A protein surface that mixes exposed hydrophobic side chains with charged ones poses a double problem: a binder must cover the former without stranding the latter away from water. The site studied here, on a bacterial DUF2442 domain-containing protein, was of this kind, and the binder was an antibody Fv. All structures and binding outcomes below were computed, and none came from an experiment.

Target: MNPRIKQVIPRDDYKLLLFFTNGEKGVYDCLHLLDFGVFKELQDKNYFKLAKALHGTVVWPHEQDICPDTLYLDSVKENA

Starting design: VH: EVKLVESGGGLVKPGGSLKLSCAASGFTLSSLILSWIRQTPEKRLEWVATILDVSSDTYYPDSVKGRFTISKDNARNTLYLQMSSLRSGDTALYYCTRRSSSLLGLTVWGQGTTVTVSS VL: DVLMTQTPLSLPVSLGDQASISCRSSQSLLNKVLGNKLEWYLQKPGQSPKLLIYKASNRFSGVPDRFSGSGSGTDFTLKISRVEAEDLGVYYCFQTSNESFTFGSGTKLEIK

Predicted complex (target, then binder):
Amino acid sequence: MNPRIKQVIPRDDYKLLLFFTNGEKGVYDCLHLLDFGVFKELQDKNYFKLAKALHGTVVWPHEQDICPDTLYLDSVKENA
Amino acid sequence: EVKLVESGGGLVKPGGSLKLSCAASGFTLSSLILSWIRQTPEKRLEWVATILDVSSDTYYPDSVKGRFTISKDNARNTLYLQMSSLRSGDTALYYCTRRSSSLLGLTVWGQGTTVTVSS
Amino acid sequence: DVLMTQTPLSLPVSLGDQASISCRSSQSLLNKVLGNKLEWYLQKPGQSPKLLIYKASNRFSGVPDRFSGSGSGTDFTLKISRVEAEDLGVYYCFQTSNESFTFGSGTKLEIK
Repeated sequence: MNPRIKQVIPRDDYKLLLFFTNGEKGVYDCLHLLDFGVFKELQDKNYFKLAKALHGTVVWPHEQDICPDTLYLDSVKENA
Repeated sequence: EVKLVESGGGLVKPGGSLKLSCAASGFTLSSLILSWIRQTPEKRLEWVATILDVSSDTYYPDSVKGRFTISKDNARNTLYLQMSSLRSGDTALYYCTRRSSSLLGLTVWGQGTTVTVSS
Repeated sequence: DVLMTQTPLSLPVSLGDQASISCRSSQSLLNKVLGNKLEWYLQKPGQSPKLLIYKASNRFSGVPDRFSGSGSGTDFTLKISRVEAEDLGVYYCFQTSNESFTFGSGTKLEIK
């Protein structure tokens, strides 16, 4: 089972800084999602910044969420 | 090296079914957006299906909605297109493609697999 | 659905000429966050399509600077300042607005 999200920091450029349960951190780029379905609402920066970690993934108030395995596998890891 | 290879095309009668495969190498199929695009004998390019990795949501044009299903198997690193109720208008070269995470267009294309629907 | 009208359908040129291809959409492709959701592709004979331009005007990596895209909203243009033999093939515009994607009909760039 891949590590889960314990903390998220949304950035002004539609990226998410992710802190994982195994101590890794990474950056996930949300731009590709902004034209699709419920994720169109994320285009509003004030709404985007409401992202929070919940139940091991990232969620927004109107029930957008992202598969936690995708967040781990597709984020660019920043630890050195 | 990043590569997509389509397979499973062939000759099928109208009303028939066919499942196309797209094997990915050089990256994990958990890529952000994967699509099938087809090219008709008249050289028109037509979008056929898209799957989001983050939610597994799928999108189709009306012309194939209800007849085609895009899916993927991350363990096998393979994208699929299940086609049913095939018509002569579905005859085409079918490409799988990947859209870049930074909203760059369709940056990776396979060589395609040919589907011919003929009585 | 967004209708994409591409002109001309065939564009005969001499090597070294300028070439200009027009693409018009039935709806605005401008998104205030994502920019103009318009891409240009070249398909050379026997090959799959290759991305040239994204967001209407940005050249993809490795695309020569003789290619330029312009326009916004509903009217877009691809220009080639000096056509070379490697530029021959079929050019497609492609809109990516919403969950619906549409190609133009193509413009064949060929030697006259």

The prefixes H: and L: mark heavy- and light-chain residues, numbered sequentially along each chain; target residues have no prefix. Each round mutated the best design so far, termed the parent.

## Round 1: CDR-L3

L:E99Y was predicted to make the antibody bind worse. The glutamate had lain against F36, hydrogen-bonded to the G37 backbone and formed a salt bridge with K40. The tyrosine variant could not be placed reliably, but losing the charge pair was a plausible cause.

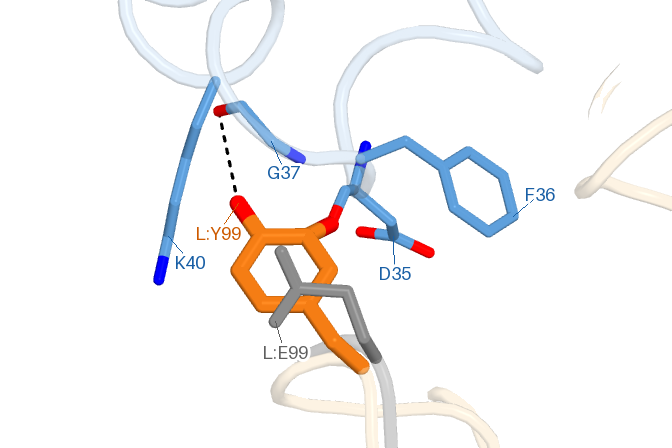
L:E99Y beside D35, F36, G37 and K40, with the old side chain gray, the new one orange and target residues blue. In every panel, a dashed line is a polar contact in that particular model; the description keeps to bonds found in a majority of the models.

## Round 2: Three loops

Adding H:Y59W, H:S101E, H:L104F and L:K37R tightened predicted binding, and this design became the parent. In CDR-H3, H:F104 met L31 and H32, where leucine had made no lasting contact, and H:E101 rested against H32 despite the like charge of nearby D74. H:W59 still covered F36, while L:R37 kept the D35 salt bridge and added packing. Fuller coverage probably helped, although no mutation was isolated.

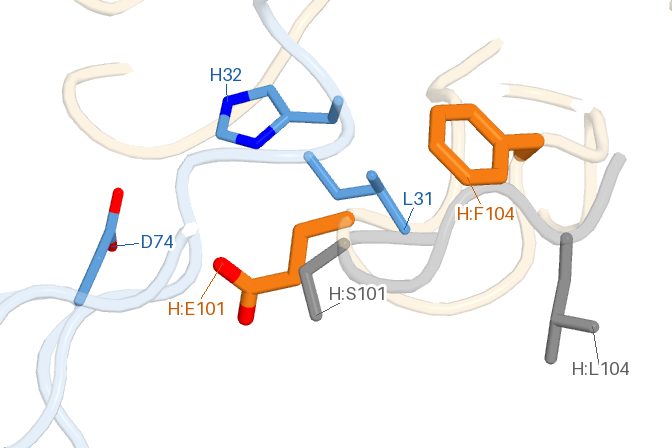
H:S101E and H:L104F with L31, H32 and D74.

## Round 3: CDR-H2 and the light chain

Judged against the parent, H:D53E, L:L34I, L:N98P and L:F101L diminished modelled binding. L:I34 lost L31, L:L101 lost F36, and the backbone hydrogen bond between H:V54 and C67 disappeared. H:E53 hydrogen-bonded to T70 instead of H32, and the packing of L:P98 against D35 and F36 apparently did not compensate for the losses.

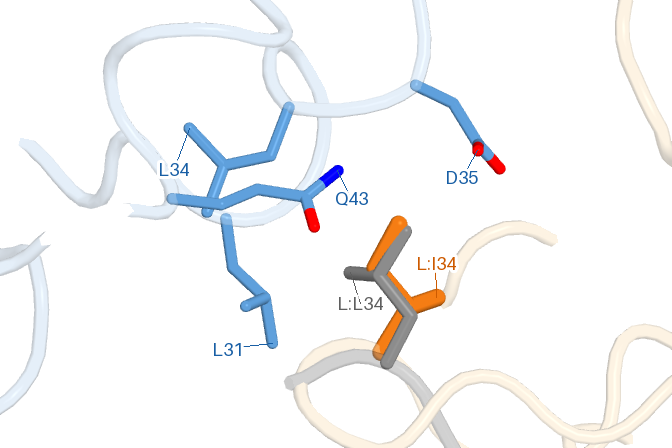
L:L34I with L31, L34, D35 and Q43.

## Round 4: CDR-H1, H2 and L1

If H:T28Y, H:L32P, H:S55P and L:N31L were made, binding would probably be severely compromised. The original heavy-chain residues only grazed the target, whereas L:N31 hydrogen-bonded to Q43, which a leucine side chain cannot do. The prolines may also have distorted their loops, but no dependable structure emerged.

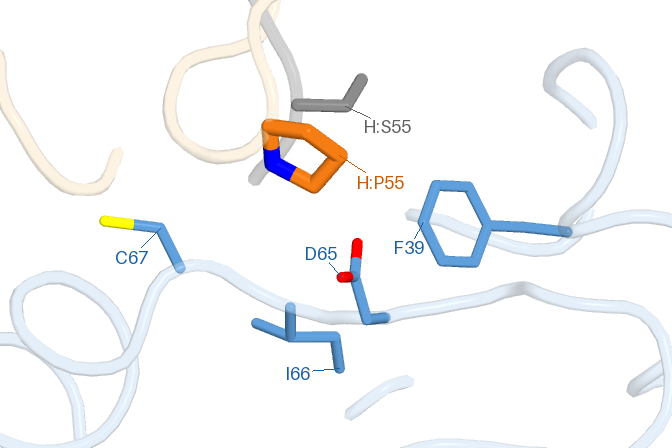
H:S55P laid onto the parent's pose, near F39, D65, I66 and C67.

## Round 5: CDR-H1 and L3

H:L32S and L:F101W made the antibody bind far better in the prediction, and both were carried forward. The serine gave up a marginal contact with D74. The tryptophan, like the phenylalanine before it, lay against F36, which H:R99 now also reached. The larger ring may have enclosed F36 more fully, though the two mutations were not separated.

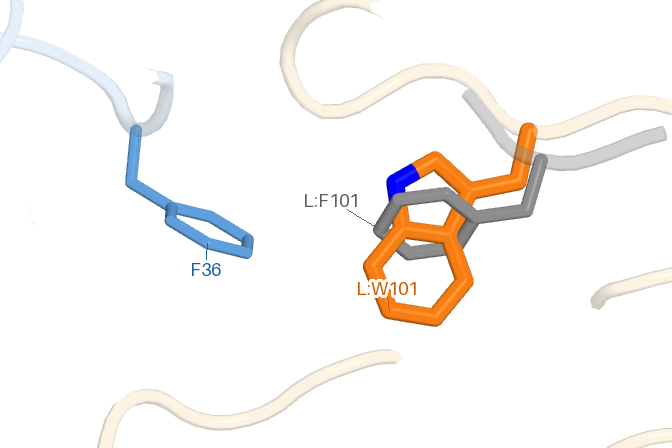
L:F101W with F36.

## Round 6: The heavy-chain loops

Adding H:S30T, H:S31T, H:L52K and H:F104Y was expected to weaken binding greatly. In the parent, H:L52 of CDR-H2 sat among L33, F36 and F39, a nonpolar setting where a lysine charge would be costly to bury. The variant's placement was too uncertain to confirm this explanation.

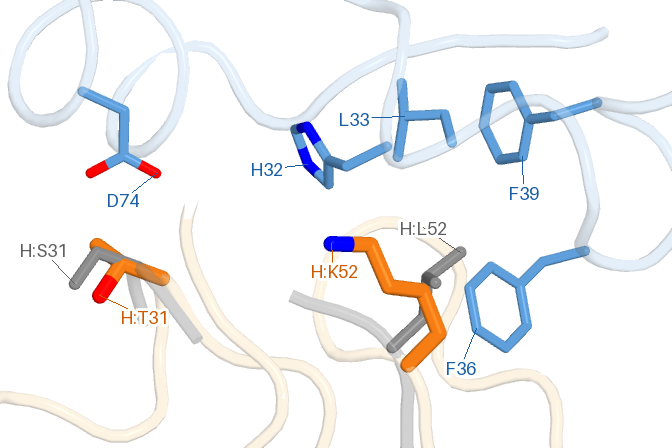
H:L52K and H:S31T with H32, L33, F36, F39 and D74.

## Round 7: An asparagine in CDR-L3

Relative to the parent, L:N98V conferred much poorer predicted binding. The asparagine's backbone had hydrogen-bonded to D35; valine held no stable contact, and both H:R99 and L:E99 came away from F36. Because the lost bond involved the main chain, the β-branched valine probably acted by changing the loop's shape.

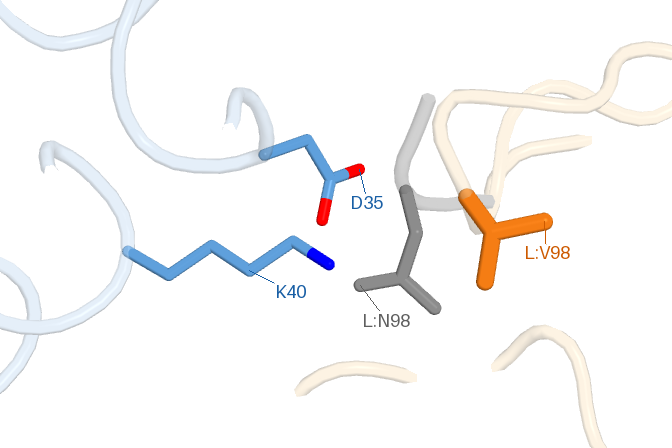
L:N98V with D35 and K40.

## Round 8: CDR-H2, H3 and L3

With H:T50Y, H:E101I, H:F104Y and L:S97T, binding would probably be badly impaired. H:Y50 drew closer to F36 and H:I101 retained H32, but H:Y104 lost the phenylalanine's contacts with L31 and H32, perhaps because its hydroxyl was poorly accommodated. The L:N31 bond to Q43 and the H:R99 contact with F36 also vanished.

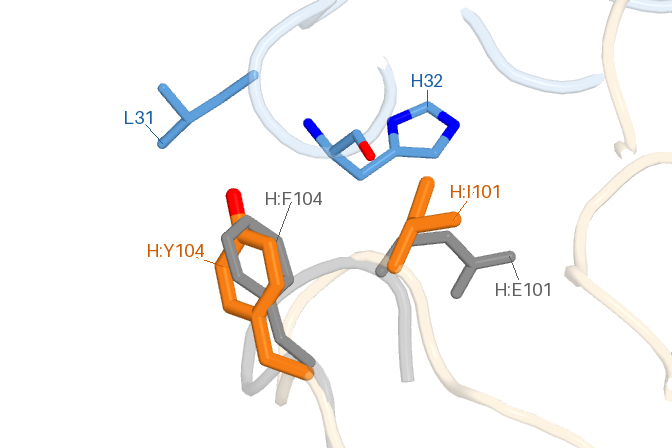
H:F104Y and H:E101I with L31 and H32.

## Round 9: Polar light-chain residues

L:N31Y and L:E99N were predicted to make the antibody bind far worse. They replaced the hydrogen-bond partner of Q43 and the salt-bridge partner of K40. No reliable pose resulted, but the outcome was consistent with round 1, which had removed the same negative charge.

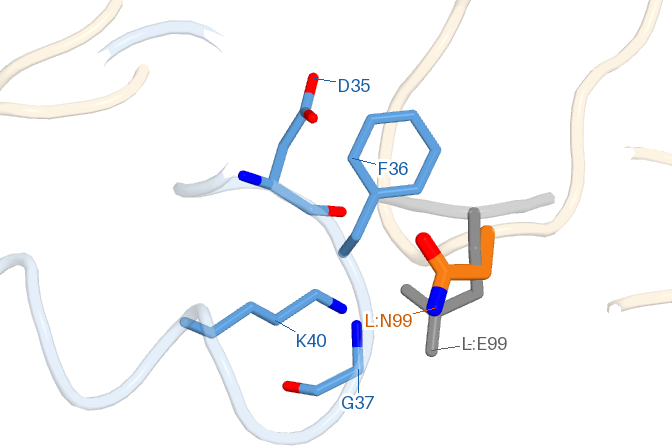
L:E99N with D35, F36, G37 and K40.

## Round 10: Size and charge

Adding H:F104L, L:L34F, L:S97K and L:E99K left computed binding far weaker. The mutations removed a ring from L31 and H32, enlarged the leucine beside L31, L34 and D35, and turned the partner of K40 positive. Repulsion from K40 plausibly contributed, although the new contacts could not be resolved.

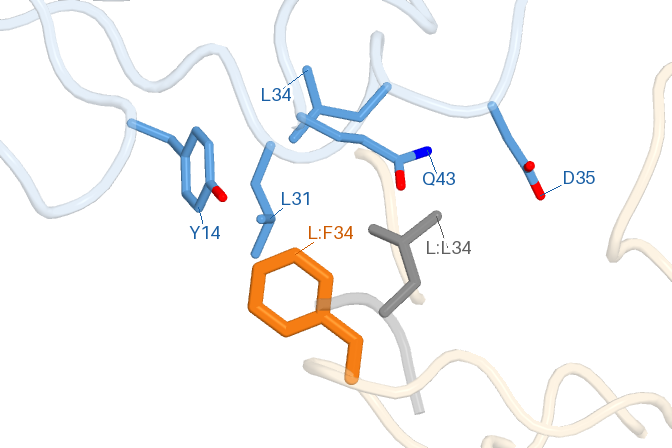
L:L34F laid onto the parent's pose, near Y14, L31, L34, D35 and Q43.

## Round 11: CDR-H3, L1 and L3

Compared with the parent, H:E101S, L:V33I, L:L34Y and L:S97T diminished predicted binding. L:I33 reached beyond Y14 to L34 and Q43, but L:Y34 kept only L31, losing L34 and D35, and L:N31 no longer bonded to Q43. The added bulk in CDR-L1 seemed to rearrange contacts rather than improve the fit.

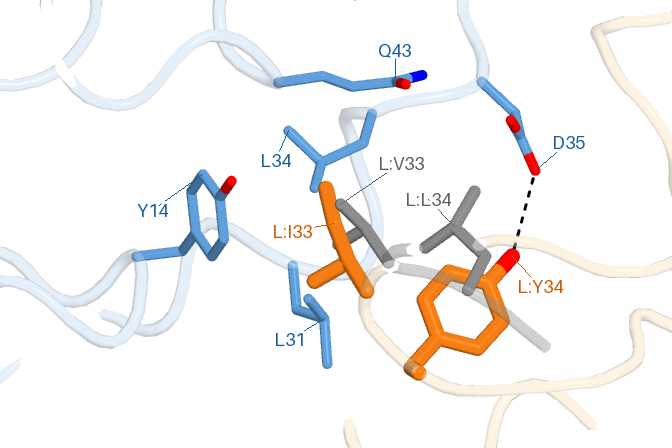
L:L34Y and L:V33I with Y14, L31, L34, D35 and Q43.

## Round 12: CDR-H1 and H3

Were H:S30T and H:R99G introduced, binding would probably suffer greatly. The H:S30 backbone had hydrogen-bonded to T70, and H:R99 had flanked F36. Glycine removed that side chain and may have loosened CDR-H3, but the model was too uncertain to apportion the loss.

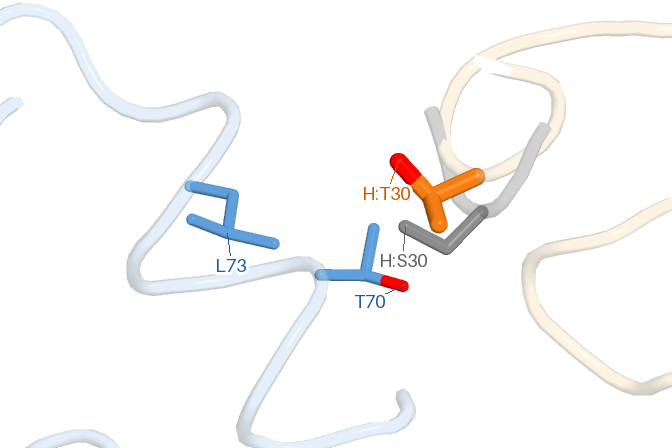
H:S30T with T70 and L73.

## Round 13: CDR-H1, H3 and L1

H:S31L, H:F104Y, L:L34P and L:R37N made the modelled antibody bind far worse. Asparagine could not reproduce the arginine's salt bridge with D35, and the residues covering L31 were replaced at the same time. Either change might have mattered, but no trustworthy geometry was obtained.

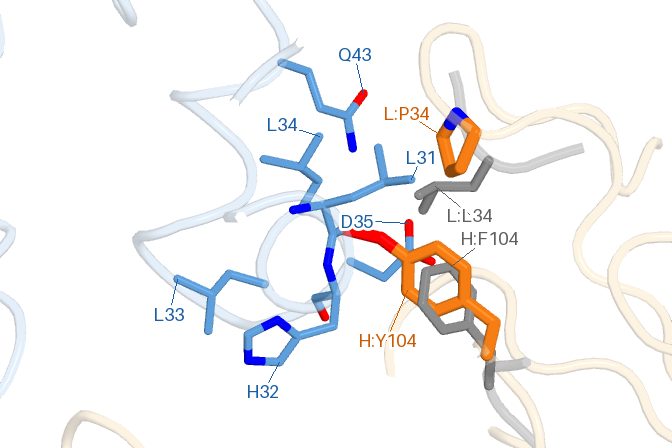
H:F104Y and L:L34P with L31, H32, L33, L34, D35 and Q43.

## Round 14: Four loops

Adding H:I33L, H:D57Y, L:N31D and L:S97T was expected to make binding much weaker. H:I33 had spanned H32 and F36, and L:N31 had bonded to Q43, while H:D57 and L:S97 merely brushed F39 and D35, respectively. With the variant's position unresolved, contacts did not identify the cause.

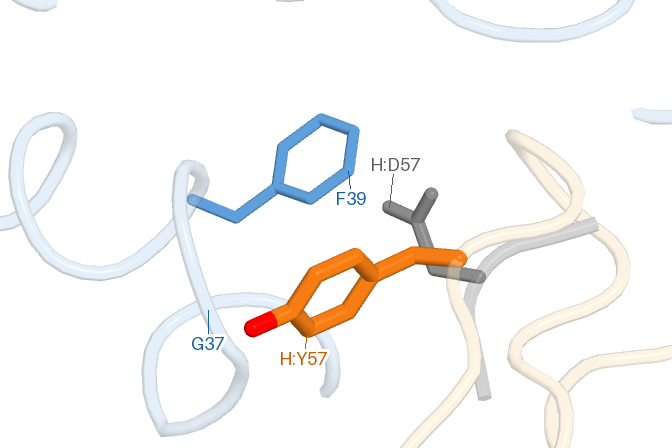
H:D57Y with G37 and F39.

## Round 15: A methyl group in CDR-H1

Judged against the parent, H:S31T improved predicted binding, and it was retained. Serine had only skimmed D74, whereas threonine settled against L73 and D74, probably because its extra methyl group filled space beside this helix. The same mutation had been part of round 6, suggesting that its companions caused that loss.

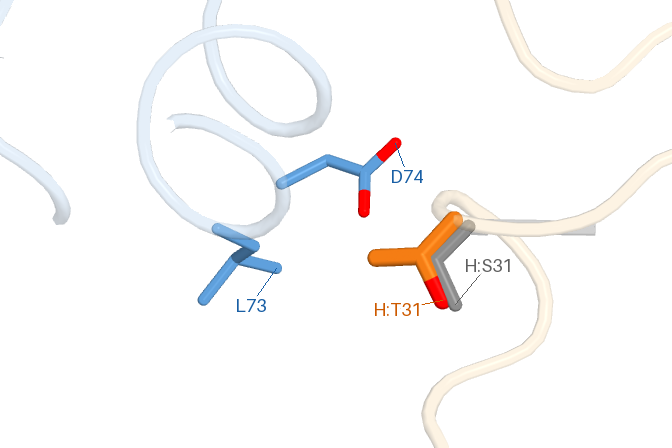
H:S31T with L73 and D74.

## Round 16: A ring in CDR-H1

If H:T31F were made, binding would probably be heavily compromised. Phenylalanine still touched L73 and D74, but the backbone hydrogen bonds from H:S30 to T70 and from L:N98 to D35 were lost. The bulky ring may have shifted the whole Fv, with consequences for both chains.

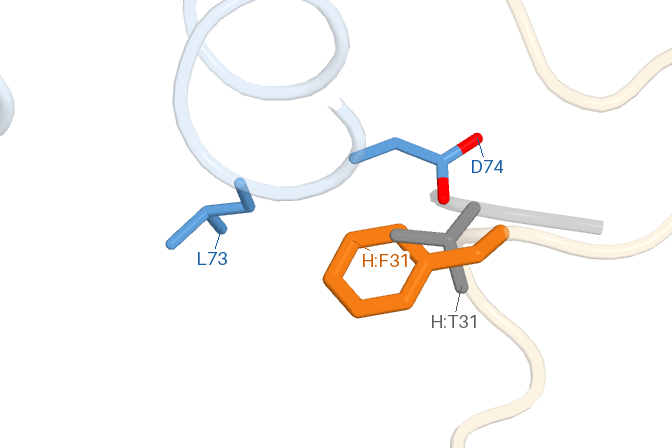
H:T31F with L73 and D74.

## What the predictions favored

The best design was that of round 15, which was predicted to bind far better than the start, with a confidently modelled interface. It carried H:S31T, H:L32S, H:Y59W, H:S101E, H:L104F, L:K37R and L:F101W.

Final design: VH: EVKLVESGGGLVKPGGSLKLSCAASGFTLSTSILSWIRQTPEKRLEWVATILDVSSDTWYPDSVKGRFTISKDNARNTLYLQMSSLRSGDTALYYCTRRSESLFGLTVWGQGTTVTVSS VL: DVLMTQTPLSLPVSLGDQASISCRSSQSLLNKVLGNRLEWYLQKPGQSPKLLIYKASNRFSGVPDRFSGSGSGTDFTLKISRVEAEDLGVYYCFQTSNESWTFGSGTKLEIK

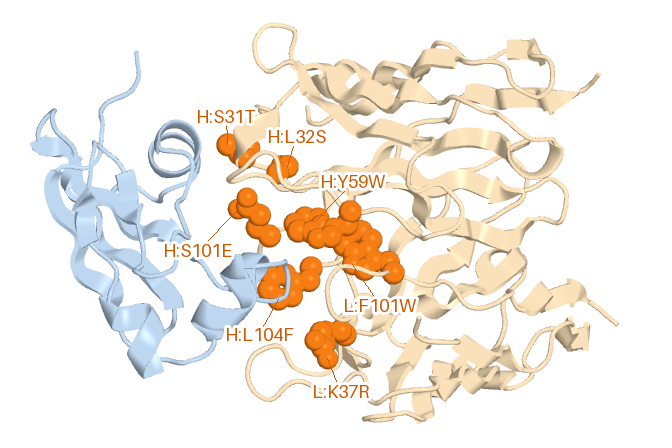
The final complex, with the target pale blue, the binder pale orange and side chains that differ from the start as orange spheres.

The predictions favored a binder that surrounded F36 with large rings (H:W59, L:W101), aliphatic residues (H:I33, H:L52) and the long side chain of H:R99. Alongside these, H:F104 covered L31 and H32, L:L34 fitted against L31, L34 and D35, and H:V54 lay among L33, F39 and I66 while pairing its backbone with C67. The preferred polar partners were arginine at L:37 for D35, glutamate at L:99 for K40, and asparagines at L:31 for Q43 and at L:98 for D35 and K40. Beside L73 and D74, H:31 was best served by threonine.

Single mutations argued most directly against phenylalanine at H:31, valine at L:98 and tyrosine at L:99. Combined mutations argued more tentatively against lysine at H:52, tyrosine at H:104, new prolines in the loops, and removal of the charges facing D35 and K40.